Mutations in a nanobody directed at a YoeB family toxin

An aspartate on a helix of the target, a type II toxin-antitoxin YoeB family toxin from Loigolactobacillus, sits at the center of an acidic patch facing the nanobody. All structures and binding outcomes described here are computed rather than measured.

Target sequence: MGNFKVLEHHSITKQRTKLAQAQLLNIYEHILDQLADNPFTQNYQMELLEPRNKRPKTYSMRINNQHRVVYTVDKATKTVRVWSAWTHYEKTVKQLKQ

Starting nanobody sequence: QVQLQESGGGLVQPGGSLRLSCAASGSISSIDAMGWYRQVPGKERELVATIYSGGDTYFADSARGRFTISRGNAKNTVYLQMNNLKPEDTAVYYCWSRQYGGGRVLTWGQGTQVTVSS

Predicted starting complex, target first:
């Protein structure tokens, strides 16, 4: 069984308010519980983010099509740090031409 | 520092019911959620149900409508009532609790086997 302590960066406080207003706080909470259990599962479309050779590695899990939980894992201390949960990608020029 | 003890698992026929119990002890004042996960051998654990300290509940799609989760009078015991059981509900069911004290930490019970024979 994995047992990780999950620490949220303090900037998450304002993002939690935005998540709650968008009715996304429940899925965010489930993602944090997943991180505490196993941060390396492929659930929630887990991805290793660029740059892939940066240490510590940065991962994401999707809240929805627009927002992701961005986190790092310290295996030695069994700690997950959550850096962002309100991540929005600008649409590419191709998508705008549709 | 929190200890969890599950009970109530067993063998049941399809369509039957079971009630699982989970008792928390130790440093329980920081618990803000309790609930159940289940695991089929060779697969990842999956969430079944959660009850929060404020009384709100959550159910995975596979459990919604068939399972209920509740607290006992002392609020350190949680029950999972499982109705209309199906062979695909066969798994080890783990009680878990969530605590906050400088970060989010989960505690897991040892698991109780539920077997639904066809």
């Amino acid at each position: 069984m994995g047992n990780f302590k999950v620490l949220e960066h303090h900037s998450i406080t304002k993002q939690r308010t935005k998540l709650a207003q968008a009715q996304l706080l429940n899925i965010y909470e489930h993602i944090l519980d997943q991180l505490a259990d196993n941060p390396f599962t492929q659930n929630y479309q887990m991805e290793l983010l660029e740059p892939r050779n940066k240490r510590p590695k940065t991962y994401s899990m999707r809240i929805n099509n627009q927002h992701r939980v961005v986190y790092t894992v310290d295996k030695a201390t069994k700690t997950v740090r959550v850096w962002s949960a309100w991540t929005h990608y600008e649409k590419t020029v191709k998508q705008l031409k549709q | 520092q929190v200890q969890l003890q599950e009970s109530g698992g067993g063998l049941v026929q399809p369509g039957g019911s079971l009630r699982l119990s989970c008792a928390a002890s130790g440093s329980i004042s920081s618990i803000d959620a309790m609930g159940w996960y289940r695991q089929v051998p060779g697969k990842e654990r999956e969430l079944v149900a959660t009850i929060y300290s404020g009384g709100d509940t959550y159910f995975a799609d596979s459990a919604r409508g068939r399972f209920t989760i509740s607290r006992g009078n002392a609020k350190n015991t949680v029950y999972l009532q499982m109705n209309n059981l199906k062979p695909e509900d066969t798994a080890v069911y783990y009680c878990w609790s969530r605590q906050y004290g400088g970060g989010r930490v989960l505690t897991w019970g040892q698991g109780t086997q539920v077997t639904v024979s066809s």

Numbering runs sequentially along each chain, not by an antibody scheme. The aspartate is target D33, flanked by E29, H30, L32, A36 and D37. Initially, binder R98 and R104 of CDR3 form salt bridges with D33, while W96 and L106 rest against it. Binder L47 and Y58 meet target H30, and framework R45 and W108 meet target D37. Each mutant is made from, and compared with, the best design so far, called the reference.

1. Mutant V105Y; predicted target binding is enhanced. The CDR3 valine has no persistent contact, whereas tyrosine lies against K5 on a target strand, and the backbone of binder G101 gains a hydrogen bond to that lysine. The ring probably offers a broad surface for the lysine's aliphatic stem. This mutant becomes the reference.

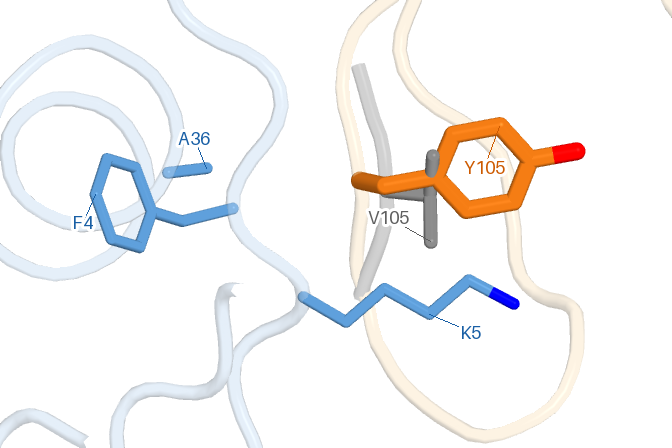
V105Y near target F4, K5 and A36, with the old side chain gray, the new one orange and target residues blue. Only one of the repeated predictions is pictured each time, with dashes for its possible hydrogen bonds; the description keeps to bonds found in a majority of the models.

2. Our model estimates that Y52W+L106F greatly diminishes binding. In the reference, Y52 of CDR2 only grazes target H30, and L106 rests on target A36. With both side chains enlarged, no reliable complex is predicted. Crowding against the helix is plausible, but either mutation could be responsible.

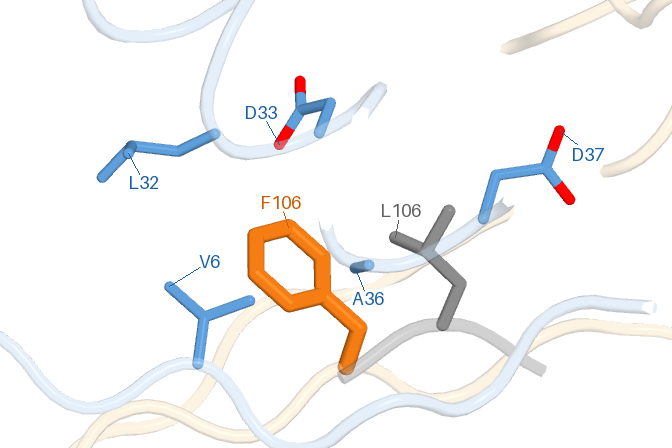
L106F near target L32, D33, A36 and D37.

3. Should the binder carry R104Y+L106N, its predicted affinity falls sharply. Binder R104 forms salt bridges with target E29 and D33, donates a hydrogen bond to the E29 backbone, touches L32 and pairs backbone to backbone with V6. Tyrosine keeps only the backbone pairing. Binder N106 still touches target A36 and adds a hydrogen bond to the D33 backbone. The lost charge pairs probably outweigh both this gain and the removal of a positive charge near target R16.

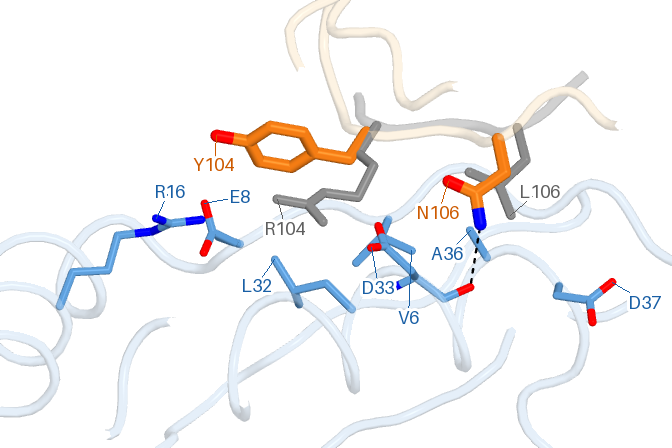
R104Y+L106N near target V6, R16, L32, D33 and A36.

4. Incorporating R104Y+L106S is expected to reduce affinity severely, and the binder can no longer be placed with confidence. The arginine's salt bridges are again unavailable, and serine offers little nonpolar surface to replace leucine against target A36. The two effects cannot be separated.

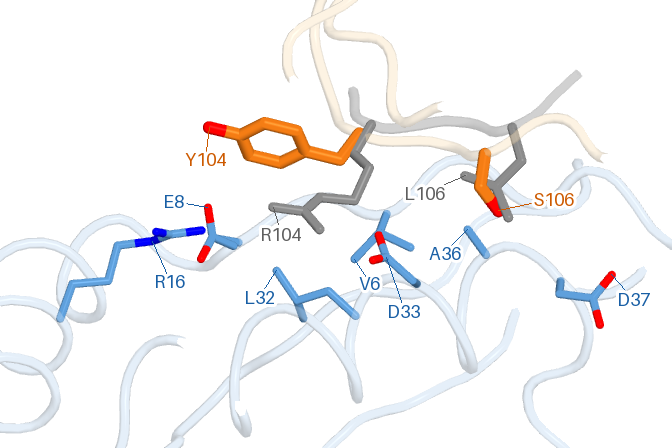
R104Y+L106S near target V6, R16, L32, D33 and A36.

5. Mutant Y52A+L106V; modelled target binding is enhanced. Alanine gives up the marginal contact of binder Y52 with target H30. Valine touches target D33, A36 and D37, where the reference leucine reaches only A36. Binder W96 settles against D33, R104 against V6, and W108 gains a hydrogen bond to D37, although R98 loses a salt bridge with E29 and framework contacts with target M1 disappear. The shorter valine may let the binder sit closer to the helix, but its contribution is not isolated. Both mutations enter the reference.

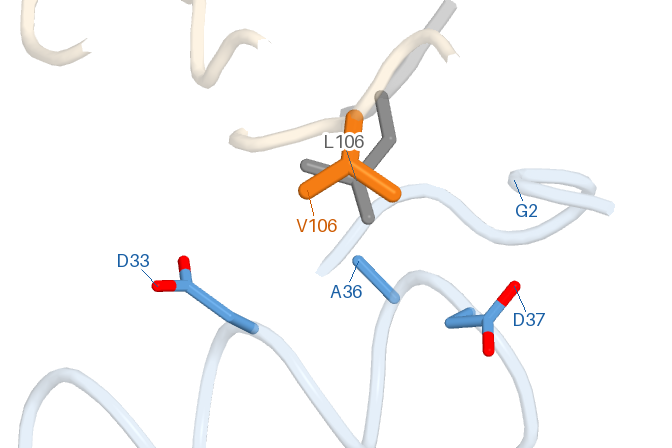
L106V near target D33, A36 and D37.

6. Our model estimates that Y58F leaves binding essentially unchanged. Either ring at this CDR2 position lies against target H30, so the hydroxyl appears to add little. The reference keeps tyrosine.

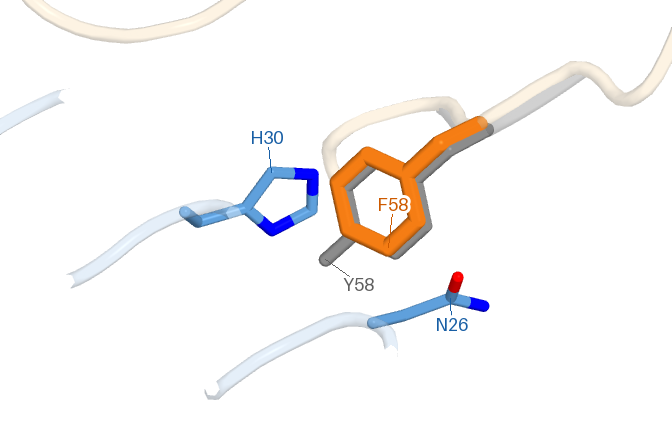
Y58F near target N26 and H30.

7. Should the binder carry R104Y+V106N, its affinity is predicted to fall. Tyrosine keeps the backbone pairing with target V6 and touches E8 and L32, but cannot form salt bridges with E29 and D33. Asparagine trades the valine's fit against target D33, A36 and D37 for a hydrogen bond to the D33 backbone. Both exchanges may be unfavorable.

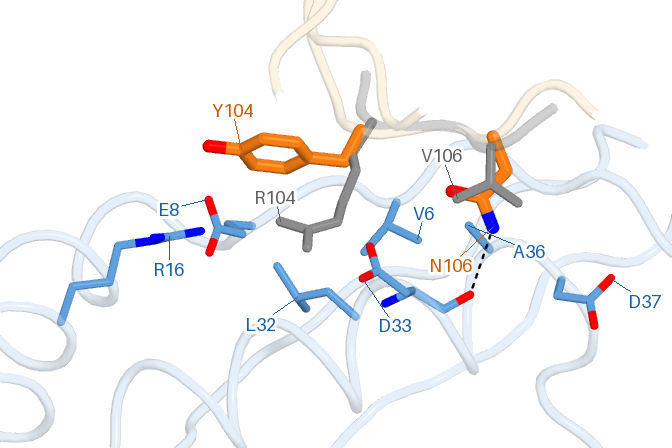
R104Y+V106N near target V6, E8, L32, D33, A36 and D37.

8. Incorporating R98T+V106I is expected to reduce affinity greatly, leaving no dependable binding geometry. Threonine is short and neutral, and cannot reproduce the salt bridge from binder R98 to target D33. Isoleucine adds a carbon where valine meets the helix. The lost charge is the likelier cause, though isoleucine is not tested alone.

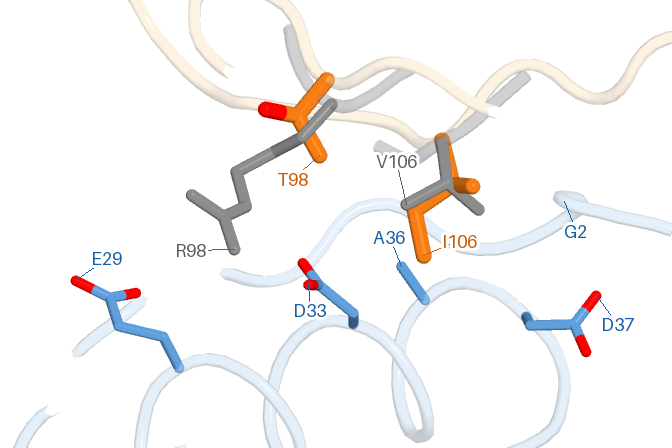
R98T+V106I, overlaid on the reference pose, near target E29, D33, A36 and D37.

9. Mutant R98Y+G103E; predicted target binding is strongly diminished, and the model finds no convincing complex. Tyrosine removes a positive partner for target D33. Glutamate replaces a CDR3 glycine that skims target K5, V6 and L7, adding bulk and negative charge beside the backbone pairing of binder R104. Either could unsettle the loop.

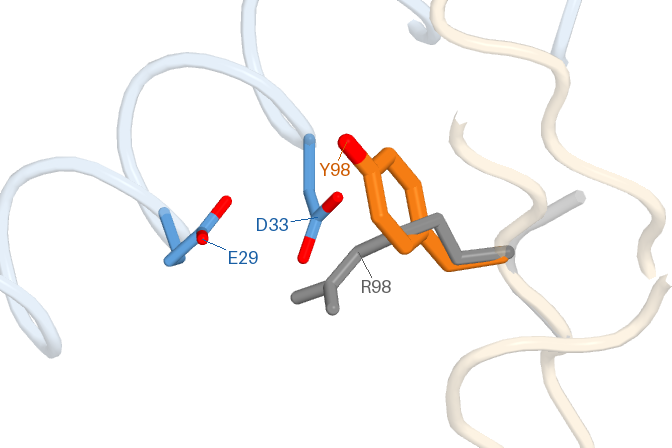
R98Y, overlaid on the reference pose, near target E29 and D33.

10. Our model estimates that V106D greatly diminishes binding. Valine lies against target D33, A36 and D37, whereas the aspartate mutant has no reliable placement. This mutation acts alone and changes size little, so the probable cause is a carboxylate forced between two target carboxylates in place of a nonpolar contact.

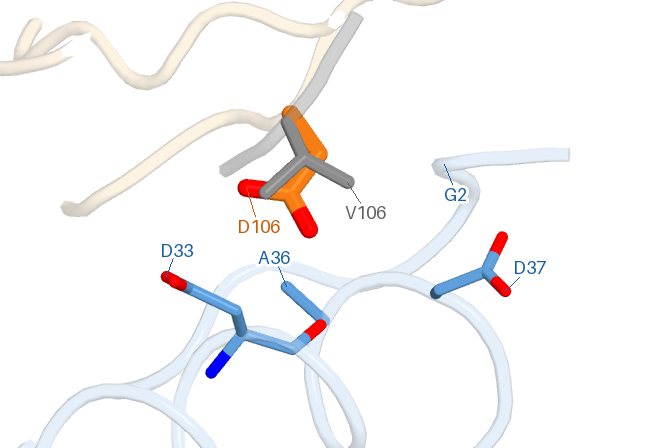
V106D, overlaid on the reference pose, near target D33, A36 and D37.

11. Should the binder carry T50I+R98K, its predicted affinity drops steeply, and its position on the target becomes uncertain. Lysine retains the charge of binder R98 but lacks the reach and flat guanidinium group with which arginine can engage target D33. Binder T50 has no lasting target contact, yet isoleucine there could disturb neighboring loops, so lysine cannot take sole blame.

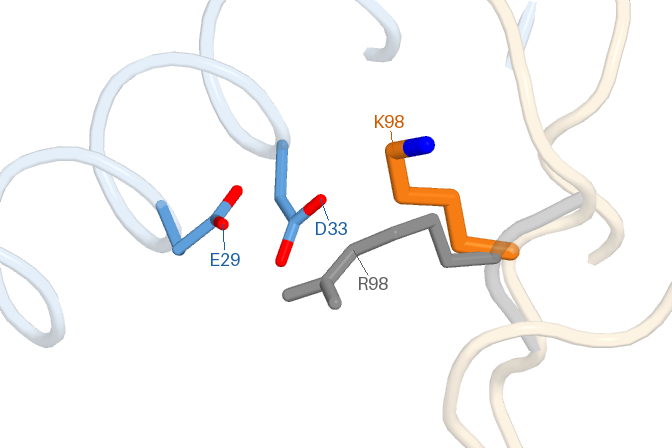
R98K, overlaid on the reference pose, near target E29 and D33.

12. Incorporating Q99F+R104Y is expected to reduce affinity greatly. Neither glutamine nor phenylalanine at CDR3 position 99 holds a target contact. Binder Y104 touches target V6, L32, D33 and A36 and forms hydrogen bonds with E29 and D33, while R98 regains its salt bridge with E29. However, the salt bridges from position 104 vanish, as does the bond from binder G101 to target K5. Extensive neutral contact seems a poor substitute for charge pairing here.

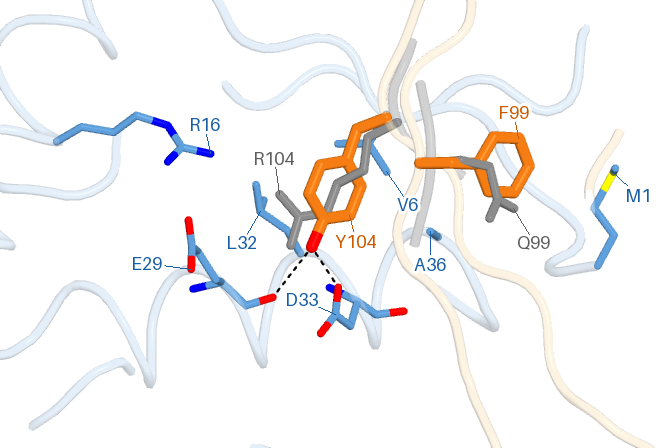
Q99F+R104Y near target V6, E29, L32, D33 and A36.

13. Mutant A52S; predicted target binding is preserved. Neither small side chain at this CDR2 position maintains contact with the target, which is consistent with the hydroxyl making little difference. The reference keeps alanine.

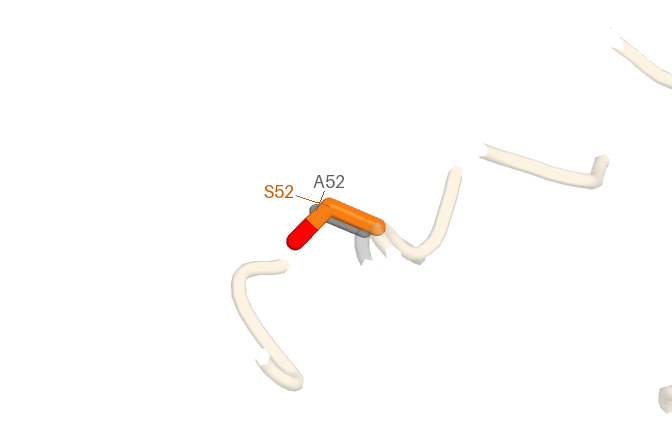
A52S, with no target residue close enough to be drawn.

14. Our model estimates that W96R+V106R severely diminishes binding, and it yields no trustworthy complex. Binder W96 and V106 both rest against target D33, with the valine also covering A36 and D37. Although arginines complement the patch in charge, these positions may need nonpolar shape instead, and further cations could repel binder R98 and R104.

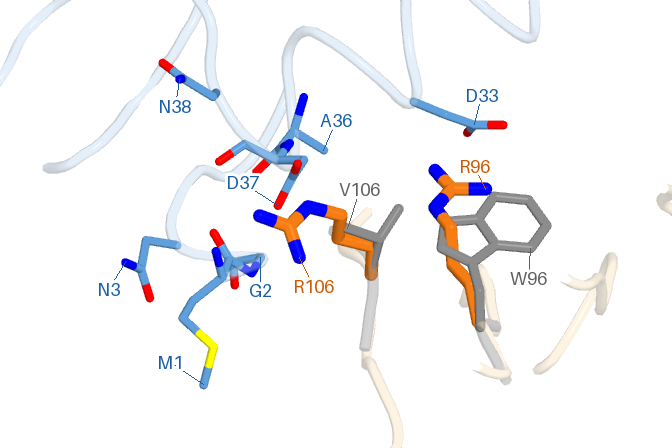
W96R+V106R, overlaid on the reference pose, near target D33, A36 and D37.

15. Should the binder carry R98S+R104K, its computed affinity falls sharply, with no well-defined docking. Both arginines that pair with target D33 are replaced. Serine cannot form a salt bridge, and lysine is probably less able than arginine to span target E29 and D33 while bonding to the E29 backbone.

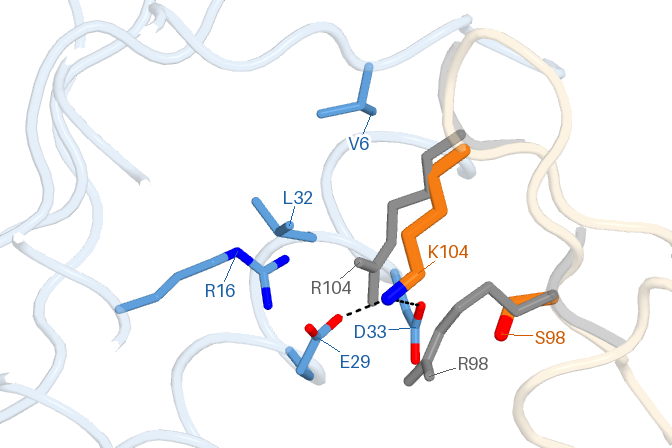
R98S+R104K near target V6, R16, E29, L32 and D33.

16. Incorporating G101F+R104H is predicted to reduce affinity greatly. Binder F101 loses the glycine's backbone hydrogen bond to target K5 and finds no stable replacement. Binder H104 keeps the contacts with target V6 and L32 and forms a hydrogen bond with D33, but the salt bridges are gone. A short, largely neutral histidine probably serves this acidic patch poorly, and replacing glycine may also restrict the loop.

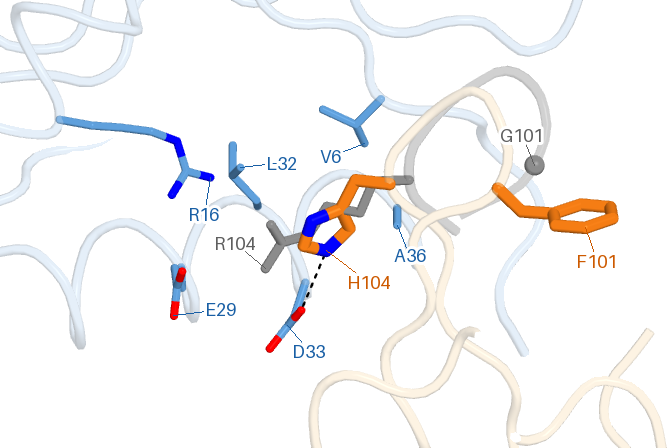
G101F+R104H near target V6, E29, L32 and D33.

17. Mutant Y58N+Q99Y; predicted target binding is enhanced. Asparagine only brushes target H30, where the tyrosine lay against it, and binder Y99 makes a faint contact with target N3 that glutamine lacked. Binder Y105 now also rests on target F4, while L47 leaves H30 and G101 loses its bond to K5. A shift toward the target's N-terminal segment may help, but the contacts do not clearly explain the gain or assign it to either mutation. Both enter the reference.

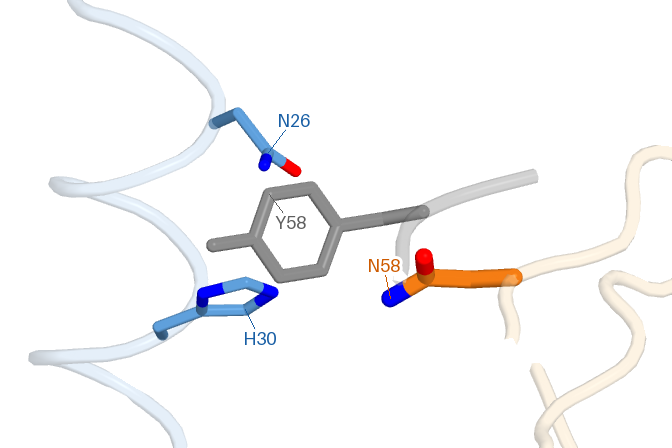
Y58N near target N26 and H30.

18. Our model estimates that N58I does not appreciably change binding. The asparagine's slight contact with target H30 disappears with isoleucine, suggesting that it contributes little. The reference keeps asparagine.

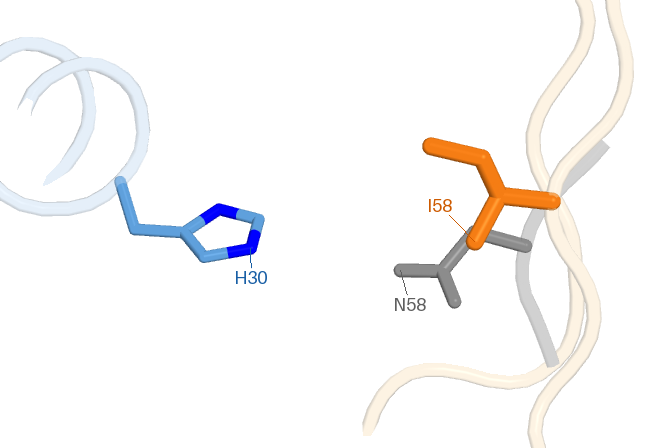
N58I near target H30.

The best design overall is mutant 17, which carries Y52A+Y58N+Q99Y+V105Y+L106V. Its modelled interface is confident, and it is predicted to bind far better than the starting nanobody.

Final sequence: QVQLQESGGGLVQPGGSLRLSCAASGSISSIDAMGWYRQVPGKERELVATIASGGDTNFADSARGRFTISRGNAKNTVYLQMNNLKPEDTAVYYCWSRYYGGGRYVTWGQGTQVTVSS

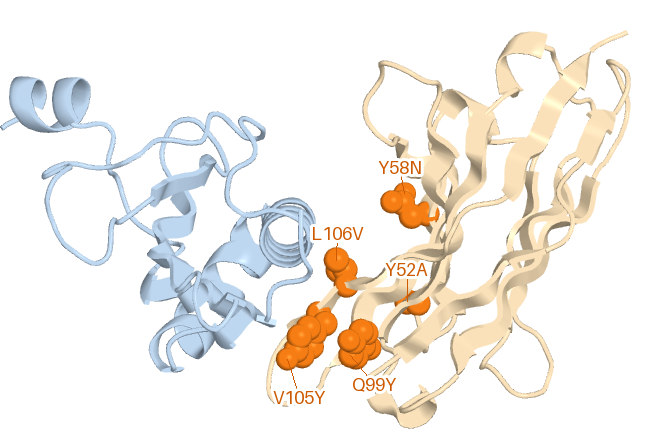
The final complex, with the target pale blue, the binder pale orange and side chains that differ from the start as orange spheres.

The predictions favor a binder that grips both the acidic helix and the neighboring N-terminal segment, mainly through CDR3. Arginine is preferred at binder 98, for target D33, and at 104, for E29 and D33, with the backbone of 104 paired to target V6. Every mutant replacing either arginine fares worse, although each also carries a second mutation. Around this charged core, the favored side chains are tryptophan at 96 against target D33, tyrosine at 105 against F4 and K5, a compact valine at 106 against D33, A36 and D37, and framework W108 bonded to D37. The backbone of V106 also forms a hydrogen bond with target N3. CDR2 contact with target H30 appears dispensable. The predictions argue most directly against a negative charge at 106 and, less cleanly, against bulky or polar residues there, arginine at 96, and replacement of the glycines at 101 and 103.